Researcher: The target is the 27 kD subunit of NADH:ubiquinone oxidoreductase from Anaerolineaceae: MVNDYKTLIESLPGATSLAQRRDGWWMTAPDLDVLEMARKMKEWKARFSTMTGAMISENETAVIYHFCLDCQAYNLKVYTKGNSLPSISNILPAADWIEREIQDLYRVQFKDHPHPERLIRSLQTEPGLFREPGGAAGKSRR

The starting design is a 64-residue minibinder: SLLDEMLEEMRKVLKSGSEEDFENFLKYYSKRAKKIKDKKAREIAFHTMLQVDYQFKFQNGLIQ

A model of the two together, with the target as the first chain:
């Protein structure tokens, strides 16, 4: 029996409809339960491809989870709440360093992350490199 | 370091919004990142360029 992952993903808590684009299925679900999503992706043996971020506003970041199931890409966009999200790294360890990268670039706090240390900053800059001008981004390399 | 240099140039490219600067950034730093010997540092450099690509396209209305 072939699994219908489109329907299964659309049934996750807080999910919305998937829309097909050139690069796979896309969901914008501001209130997606990312922990349950990660648990189901693990259960379904999805390949975790990566995570990306985008600034929505000064205090809000979109975070996109990119998965592959049955040779189909599923790209699930969520928004931070109070500039934070639960970490999925305890469920999907491959997300560990990517969540730290997003924290360093966008100042997203990933709650309960198993290794909350800085990742890409050998700099002495504060997290949030891509956010407002005049943050620590350009200063601390000395 | 190359990563530190790249991070500073990312900030400038995202601020300018210039497609020419963005394309030149990706081309230049992809060539240099291939030469990074430390595997983890190389992986981080390429993934950070992926983040810049997504952010640039998003802020310039090329993706949603």
């Amino acid at each position: 029996m072939v699994n219908d992952y489109k329907t299964l993903i659309e049934s996750l808590p807080g999910a919305t409809s998937l829309a097909q684009r050139r690069d796979g299925w896309w969901m914008t679900a501001p209130d997606l339960d990312v922990l349950e999503m990660a648990r189901k992706m693990k259960e379904w043996k999805a390949r975790f491809s990566t995570m990306t971020g985008a600034m929505i506003s000064e205090n809000e970041t979109a975070v996109i989870y990119h998965f592959c199931l049955d040779c189909q890409a599923y790209n699930l966009k969520v928004y931070t709440k109070g500039n934070s999200l639960p970490s999925i790294s305890n469920i999907l360890p491959a997300a560990d360093w990517i969540e730290r990268e997003i924290q360093d670039l966008y100042r997203v706090q990933f709650k309960d992350h198993p290794h909350p240390e800085r990742l890409i900053r050998s700099l002495q800059t504060e997290p949030g490199l891509f956010r407002e001008p005049g943050g620590a981004a350009g200063k601390s390399r000395r | 370091s190359l990563l530190d240099e790249m991070l500073e140039e990312m900030r400038k490219v995202l601020k300018s919004g210039s497609e020419e600067d963005f394309e030149n950034f990706l081309k230049y730093y992809s060539k240099r990142a291939k030469k990074i010997k430390d595997k983890k540092a190389r992986e981080i450099a390429f993934h950070t360029m992926l983040q810049v690509d997504y952010q640039f396209k998003f802020q310039n209305g090329l993706i949603q």

How does it sit on the target?

Modeller: The structures, and every judgment of stronger, weaker or unchanged binding, are computed rather than measured. The binder's third helix makes most of the interface. Its Lys40, Glu43 and Ile44 lie against target Trp97, while its His47, Thr48 and Gln51 hydrogen-bond to target Glu101. Further along, it follows the target strand running from Thr50 to Ile56. From the first helix, binder Leu7, Met10 and Leu14 cover a hydrophobic patch formed by target Leu129 and Phe130.

Researcher: Is binding gained or reduced with L14F?

Modeller: Reduced, by prediction, so the starting design stays. Both leucine and phenylalanine touch target Phe130, and binder Gln55 now reaches that ring too. The contacts don't explain the loss, though the larger side chain may fit less comfortably.

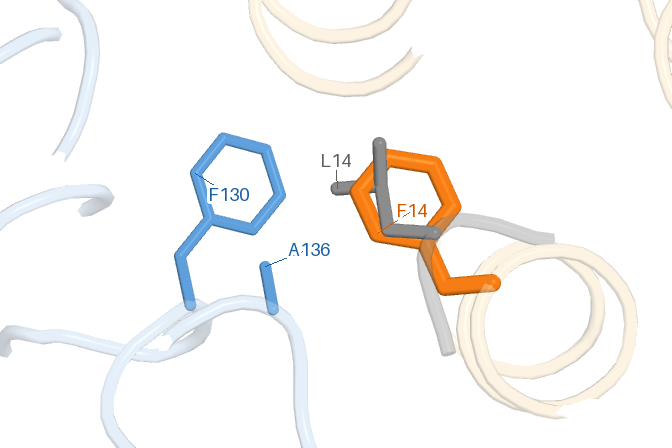
L14F beside target Phe130 and Ala136, with the old side chain gray, the new one orange and target residues blue. The close-ups each come from a single predicted structure, whose polar contacts are dashed; only those that persist from model to model count as bonds in the text.

Researcher: Is the T48L+Q55E variant worth pursuing for binding?

Modeller: Yes, it is predicted to bind better and becomes the best design so far. Binder Leu48 trades threonine's hydrogen bonds with target Glu101 for packing against it. Binder Glu55 keeps glutamine's hydrogen bonds to the target's Met55 backbone and Tyr106, and adds packing with Ala54 and Tyr106. Binder Gln51 also switches a hydrogen bond from target Glu101 to Tyr106. A closer fit may be the benefit, but neither mutation can be credited alone.

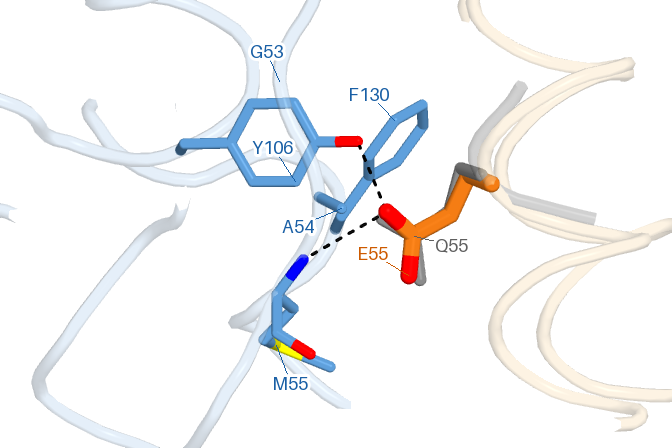
Q55E beside target Ala54, Met55 and Tyr106.

Researcher: What's the binding verdict on G17H+K40M?

Modeller: Indifferent: no real change is predicted, so the pair is set aside. Binder residue 17 sits in a loop with no lasting target contact either way. Binder Met40 leans on target Trp97, which lysine only grazes, while binder Glu55 loses touch with target Ala54.

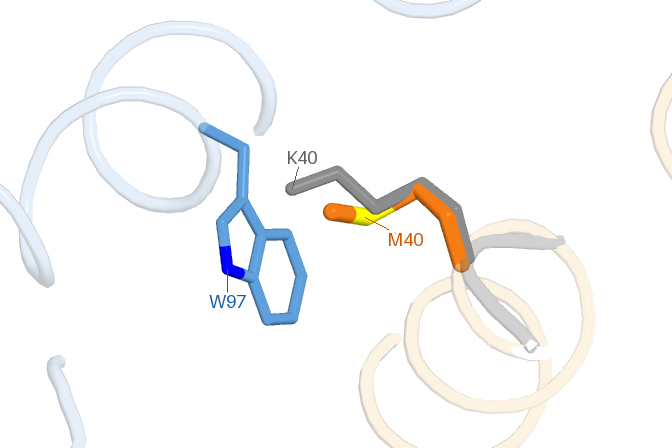
K40M beside target Trp97, with the old binder laid onto the new pose.

Researcher: Does E8K+K40T+H47F+Q51S give the target a stronger partner than the best design so far?

Modeller: No, a far weaker one in the prediction. The binder cannot be placed reliably, so its new contacts are unknown. Before the change, binder Glu8 and Lys40 make little or no contact, whereas His47 and Gln51 hydrogen-bond to both the target's strand and its helix. Phenylalanine's ring cannot make those bonds and serine has less reach, which plausibly contributes.

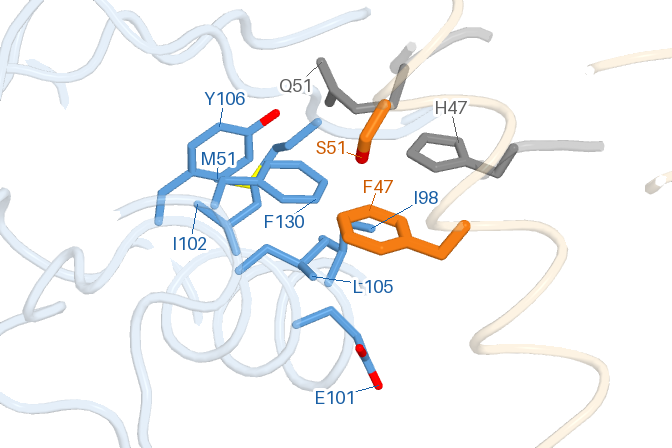
H47F+Q51S near target Met51, Glu101, Leu105 and Tyr106.

Researcher: Does L7F+R11E+L14E+E43D weaken or strengthen the association?

Modeller: It greatly weakens the modelled association, and the binder shifts. Binder Phe7 leaves target Leu129 for Asp104, Leu105 and Ile120, and binder Glu11 adds a hydrogen bond to target Thr125. The binder's shorter Asp43 scarcely reaches target Trp97, and its Glu14 puts a charge against target Phe130. That last pairing looks costly, but the trial doesn't isolate it.

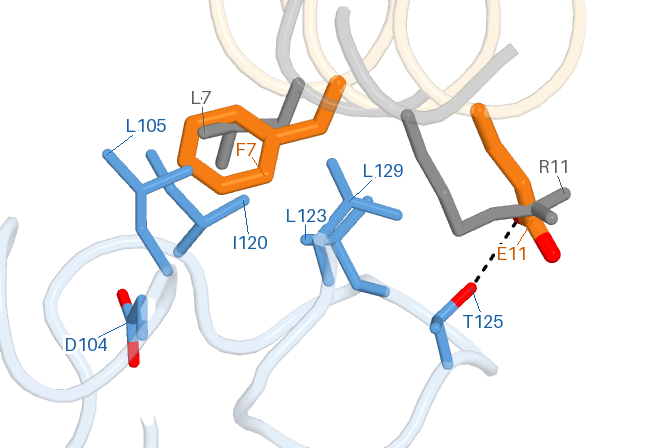
L7F+R11E near target Leu105, Ile120, Thr125 and Leu129, with the old binder laid onto the new pose.

Researcher: Is binding gained or reduced with E9K+G17H+K40M+V52L?

Modeller: Gained, as computed, and all four mutations carry forward. None holds a steady target contact in this model, so contacts don't explain the gain. Since G17H+K40M alone is neutral, the benefit may come from Lys9 in the binder's first helix, Leu52 in its third, or the combination. Leucine favors helices more than valine does, which might steady the binder.

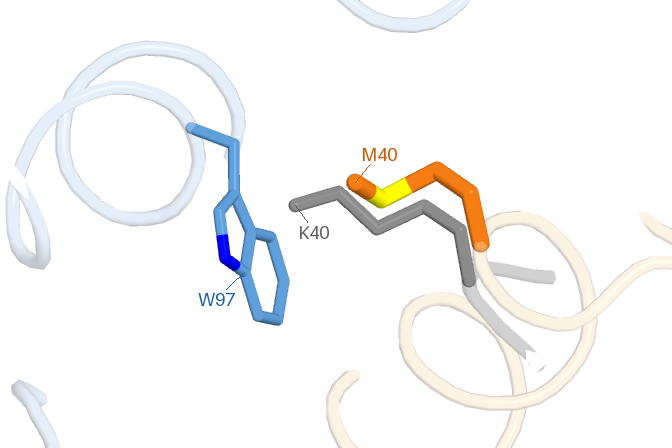
K40M with target Trp97.

Researcher: Is L50H worth pursuing?

Modeller: Yes, predicted binding improves, making this the best design so far. In the binder's third helix, Leu50 simply rests against target Thr52, whereas histidine hydrogen-bonds to it. Binder Tyr54 also gains contact with that threonine. A polar partner seems to suit this hydroxyl-bearing spot on the strand.

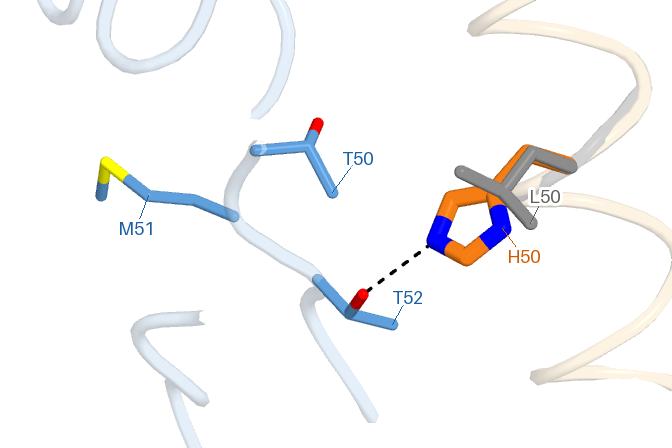
L50H beside target Thr50, Met51 and Thr52.

Researcher: What's the verdict on Y54F?

Modeller: Unfavorable: weaker predicted binding. Without its hydroxyl, the binder's ring still meets target Thr52 and Ile64 but loses Ala54. Binder His50 also loses its hydrogen bond to target Thr52, and a new salt bridge from binder Lys15 to target Glu132 doesn't compensate. Tyrosine may help hold this stretch of helix in position along the strand.

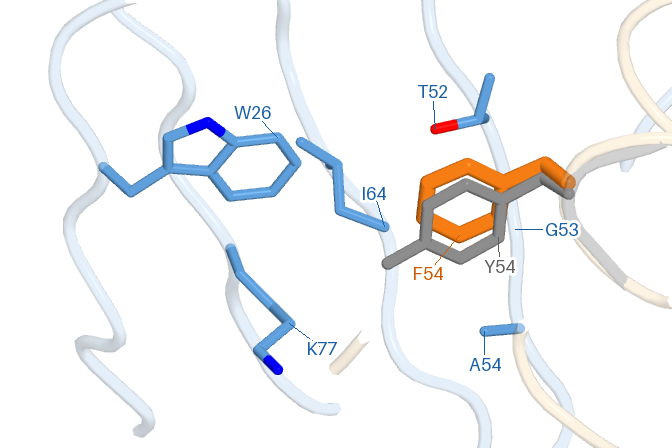
Y54F near target Thr52, Ala54 and Ile64.

Researcher: Would R11K+E23R+H50E+F58Y give the target a stronger partner?

Modeller: No, a much weaker one is expected. Binder Lys11 gains a salt bridge to target Glu132, and binder Tyr58 reaches target Ile56, Lys139, Ser140 and Arg142. Binder residue 23 stays off the interface. However, binder Glu50 lacks histidine's bond to target Thr52, and binder Glu55 parts from target Phe130. Added contacts at the rim apparently don't repay losses nearer the center.

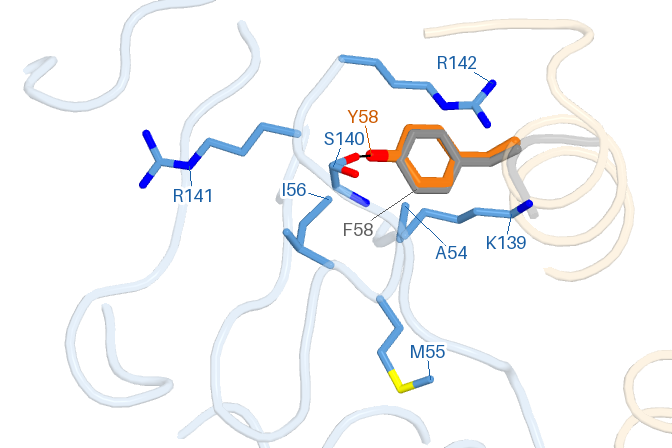
F58Y near target Ala54, Ile56, Lys139, Ser140 and Arg142.

Researcher: Does H47N+Q51S weaken or strengthen the association?

Modeller: It weakens it sharply in the prediction. Binder Asn47 still touches target Trp97 and Glu101 but loses histidine's hydrogen bonds to target Thr50, Glu101 and the Met51 backbone. Binder Ser51 bonds to target Glu101, giving up glutamine's bonds to the target's Gly53 backbone and Tyr106. Both replacements are polar, so reach and geometry probably matter as well as polarity.

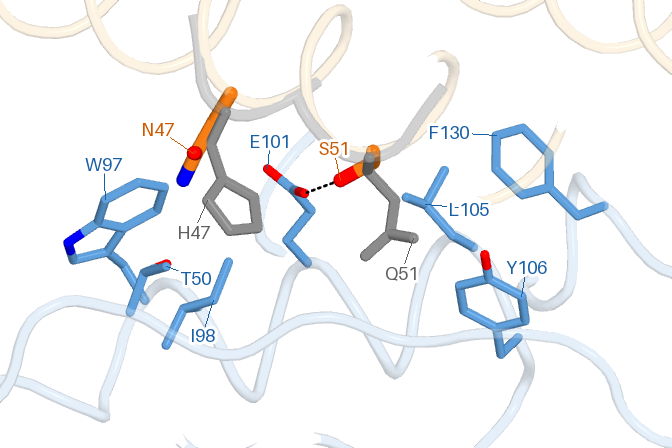
H47N+Q51S near target Thr50, Trp97, Glu101 and Tyr106.

Researcher: Is binding gained or reduced with E43K?

Modeller: Neither; predicted binding is unchanged, and binder Glu43 stays. Either side chain lies against target Trp97, and new contacts from binder Ile44 and Leu48 to target Ile120 bring no net benefit. Tolerance of a reversed charge suggests that the tryptophan mainly uses the side chain's hydrocarbon stem.

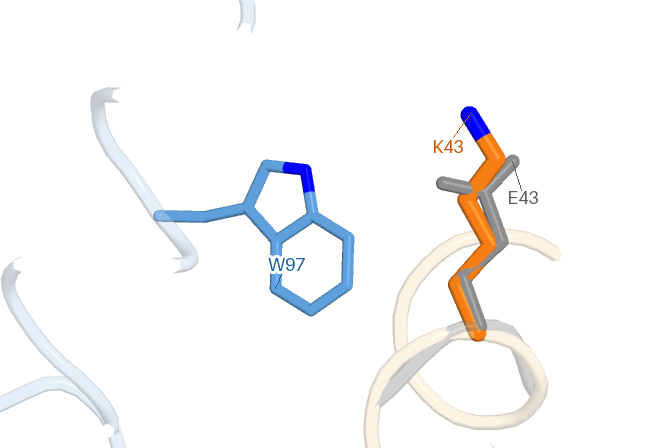
E43K beside target Trp97.

Researcher: Is the L7V+Q59W variant worth pursuing?

Modeller: No, it is computed to bind worse. Binder Val7 keeps target Leu129 and adds Ile120 and Leu123. Binder Gln59 only brushes target Met55, while tryptophan reaches target Ala136, Lys139 and Arg141. Binder Glu55 loses its contact with target Phe130, but otherwise the contacts offer little explanation, and either mutation could be responsible.

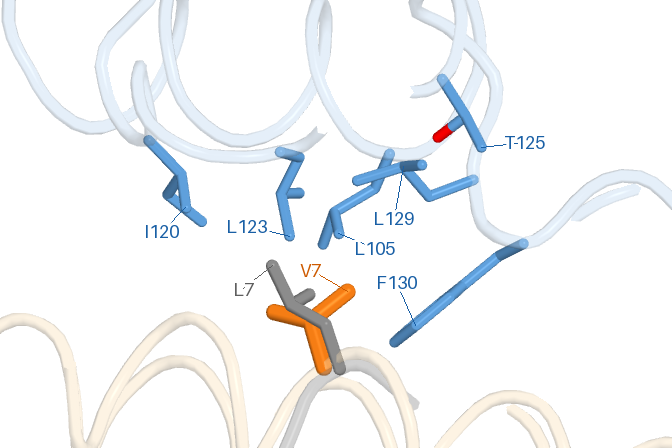
L7V near target Ile120, Leu123 and Leu129.

Researcher: What's the binding verdict on H47Y+H50Q?

Modeller: Unfavorable: far weaker modelled binding. Binder Tyr47 keeps the bond to the target's Met51 backbone and touches Ile98, but lacks histidine's bonds to target Thr50 and Glu101. Binder Gln50 lets go of target Thr52. Histidine's compact ring, able to donate and accept hydrogen bonds, may be hard to replace at either site.

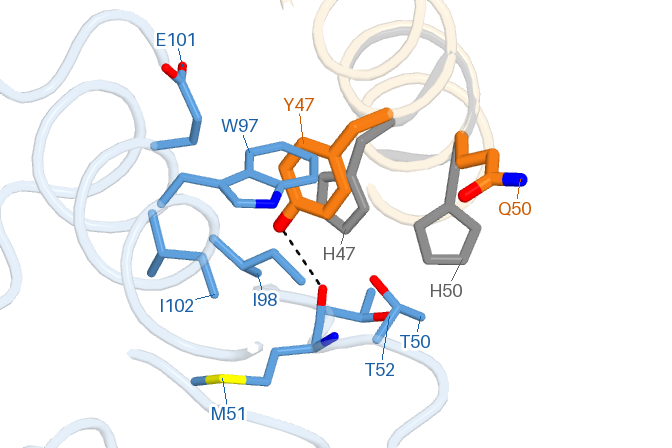
H47Y+H50Q near target Thr50, Met51, Thr52, Trp97 and Glu101.

Researcher: Does M40L+E55Y make a stronger partner than the best design so far?

Modeller: No, a much weaker one by prediction. Binder Leu40 hardly reaches target Trp97, which Met40 now contacts. Binder Tyr55 gains a hydrogen bond to the target's Phe130 backbone but loses glutamate's bonds to the target's Met55 backbone and Tyr106. Binder His47 loses its backbone bond to target Met51 too, so the bulky ring may be disturbing the wider polar network.

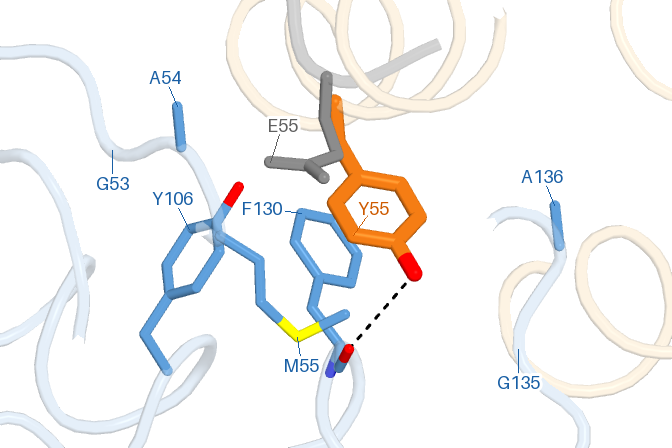
E55Y near target Met55, Tyr106 and Phe130.

Researcher: Does M10I weaken or strengthen the association?

Modeller: It weakens the computed association. Both side chains reach from the binder's first helix to target Phe130, so the contacts give no reason. Flexible methionine may mold to the ring better than beta-branched isoleucine.

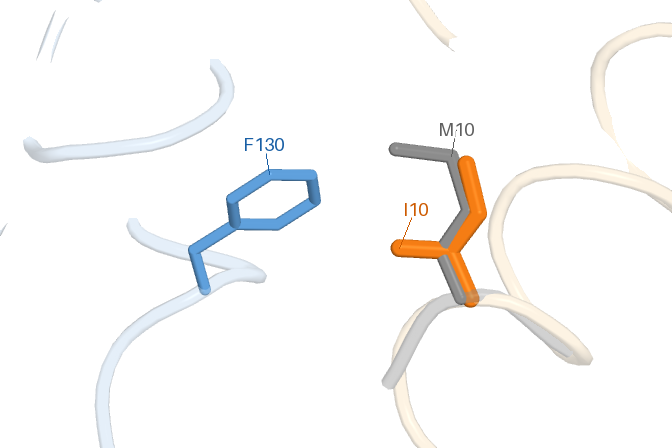
M10I beside target Phe130.

Researcher: Is binding gained or reduced with Y28K?

Modeller: Neither; the prediction is about the same, and Tyr28 stays. This position is in the binder's second helix, and neither residue engages the target.

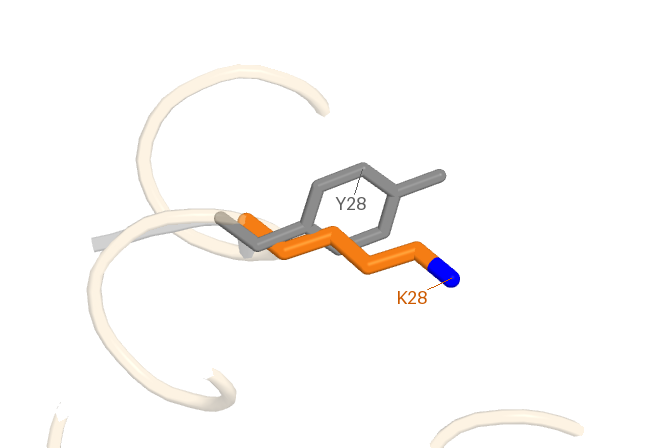
Y28K, with no target residue close enough to be drawn.

Researcher: Is L14M+M40E+H50R+E55Q worth pursuing?

Modeller: No, it is expected to bind far worse. Binder Met14 still meets target Phe130, binder Arg50 still bonds to target Thr52, and binder Gln55 keeps glutamate's contacts. But binder Glu40 leaves target Trp97, binder His47 loses its bond to target Met51, and binder Gln51 swaps its bond to target Tyr106 for Met51 and Glu101. That rearrangement may matter, though no single mutation can be blamed.

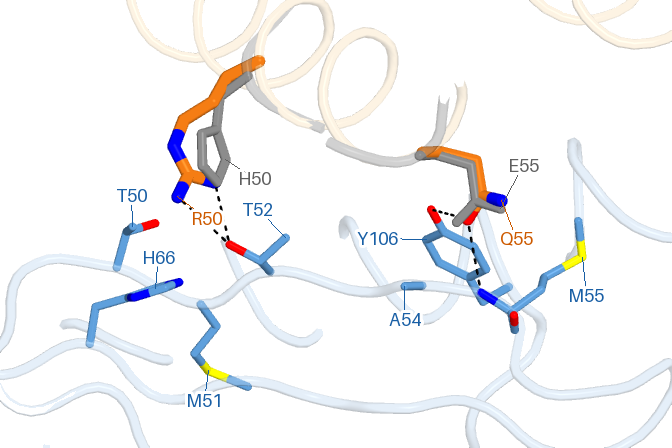
H50R+E55Q near target Thr52, Met55 and Tyr106.

Researcher: What's the verdict on L14F in the best design so far?

Modeller: Unfavorable: this time predicted binding is far weaker. Binder Phe14 touches target Phe130 as leucine does, and binder Leu52 joins it there, while the binder's terminal Gln64 loses its backbone hydrogen bond to target Lys77. A loss in both backgrounds suggests that this site accommodates leucine better than a rigid ring.

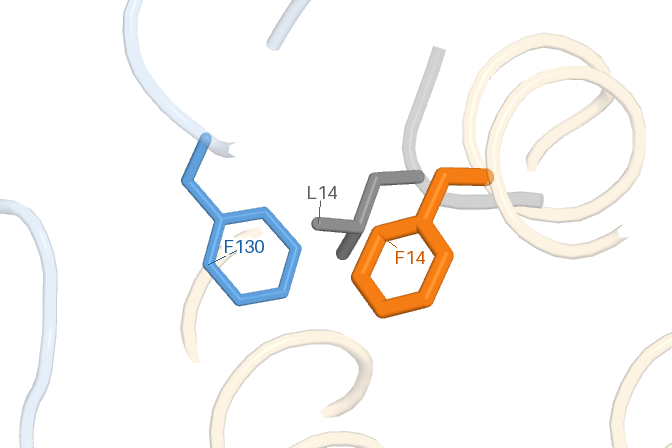
L14F beside target Phe130.

Researcher: Does E55D give the target a stronger partner?

Modeller: No, a far weaker one, as modelled. Binder Asp55 keeps the hydrogen bond to target Tyr106 and touches Ala54, but loses the bond to the target's Met55 backbone and the contact with Phe130. The charge is the same and the side chain is one carbon shorter, which points to reach as the requirement.

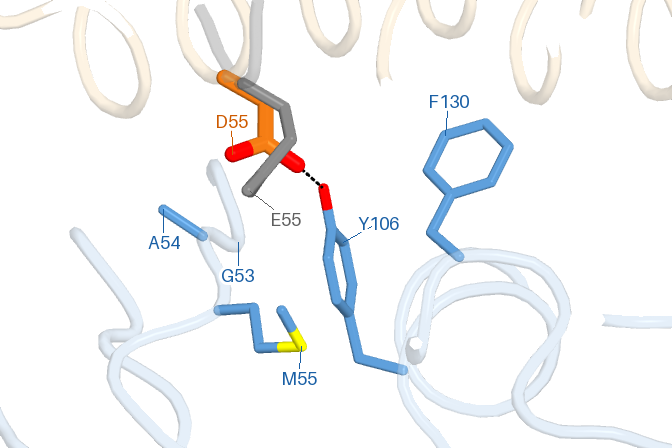
E55D near target Ala54, Met55, Tyr106 and Phe130.

Researcher: Which design is best overall?

Modeller: The one carrying E9K+G17H+K40M+T48L+L50H+V52L+Q55E. It is predicted to bind far better than the start, with a confidently modelled interface. Its sequence is: SLLDEMLEKMRKVLKSHSEEDFENFLKYYSKRAKKIKDKMAREIAFHLMHQLDYEFKFQNGLIQ

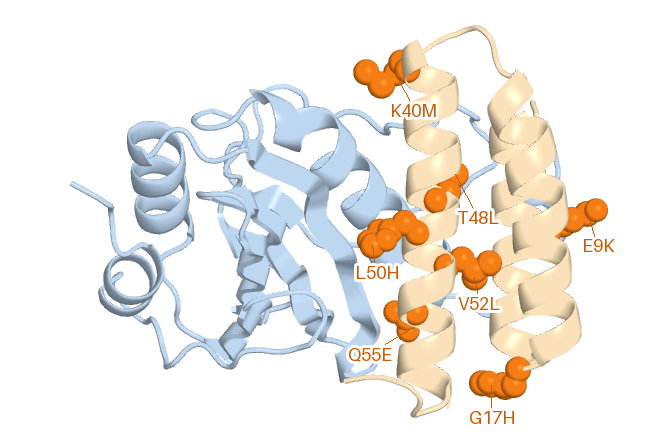
The final complex, with the target pale blue, the binder pale orange and side chains that differ from the start as orange spheres.

Researcher: What does this target want from a binder?

Modeller: The predictions favor a helix whose polar side chains bridge the target's strand and neighboring helix. On the binder, that means histidine at 47 for target Thr50, Met51 and Glu101, glutamine at 51 for target Gly53 and Tyr106, and glutamate's reach at 55 for target Met55 and Tyr106. Binder His50 and Tyr54 are favored beside target Thr52.

Around that center, they favor nonpolar packing: binder Leu7, Met10 and Leu14 over target Leu129 and Phe130, binder Met40 and Ile44 on target Trp97, and binder Leu48 against target Glu101 and Leu105. Binder positions 28 and 43 tolerate lysine.

Single mutations in the binder argue against phenylalanine at 14 or 54, isoleucine at 10 and aspartate at 55. Every variant replacing its His47 or Gln51 is predicted to bind far worse, though each carries more than one mutation. The predictions favor preserving those central hydrogen bonds over adding contacts with the target's tail.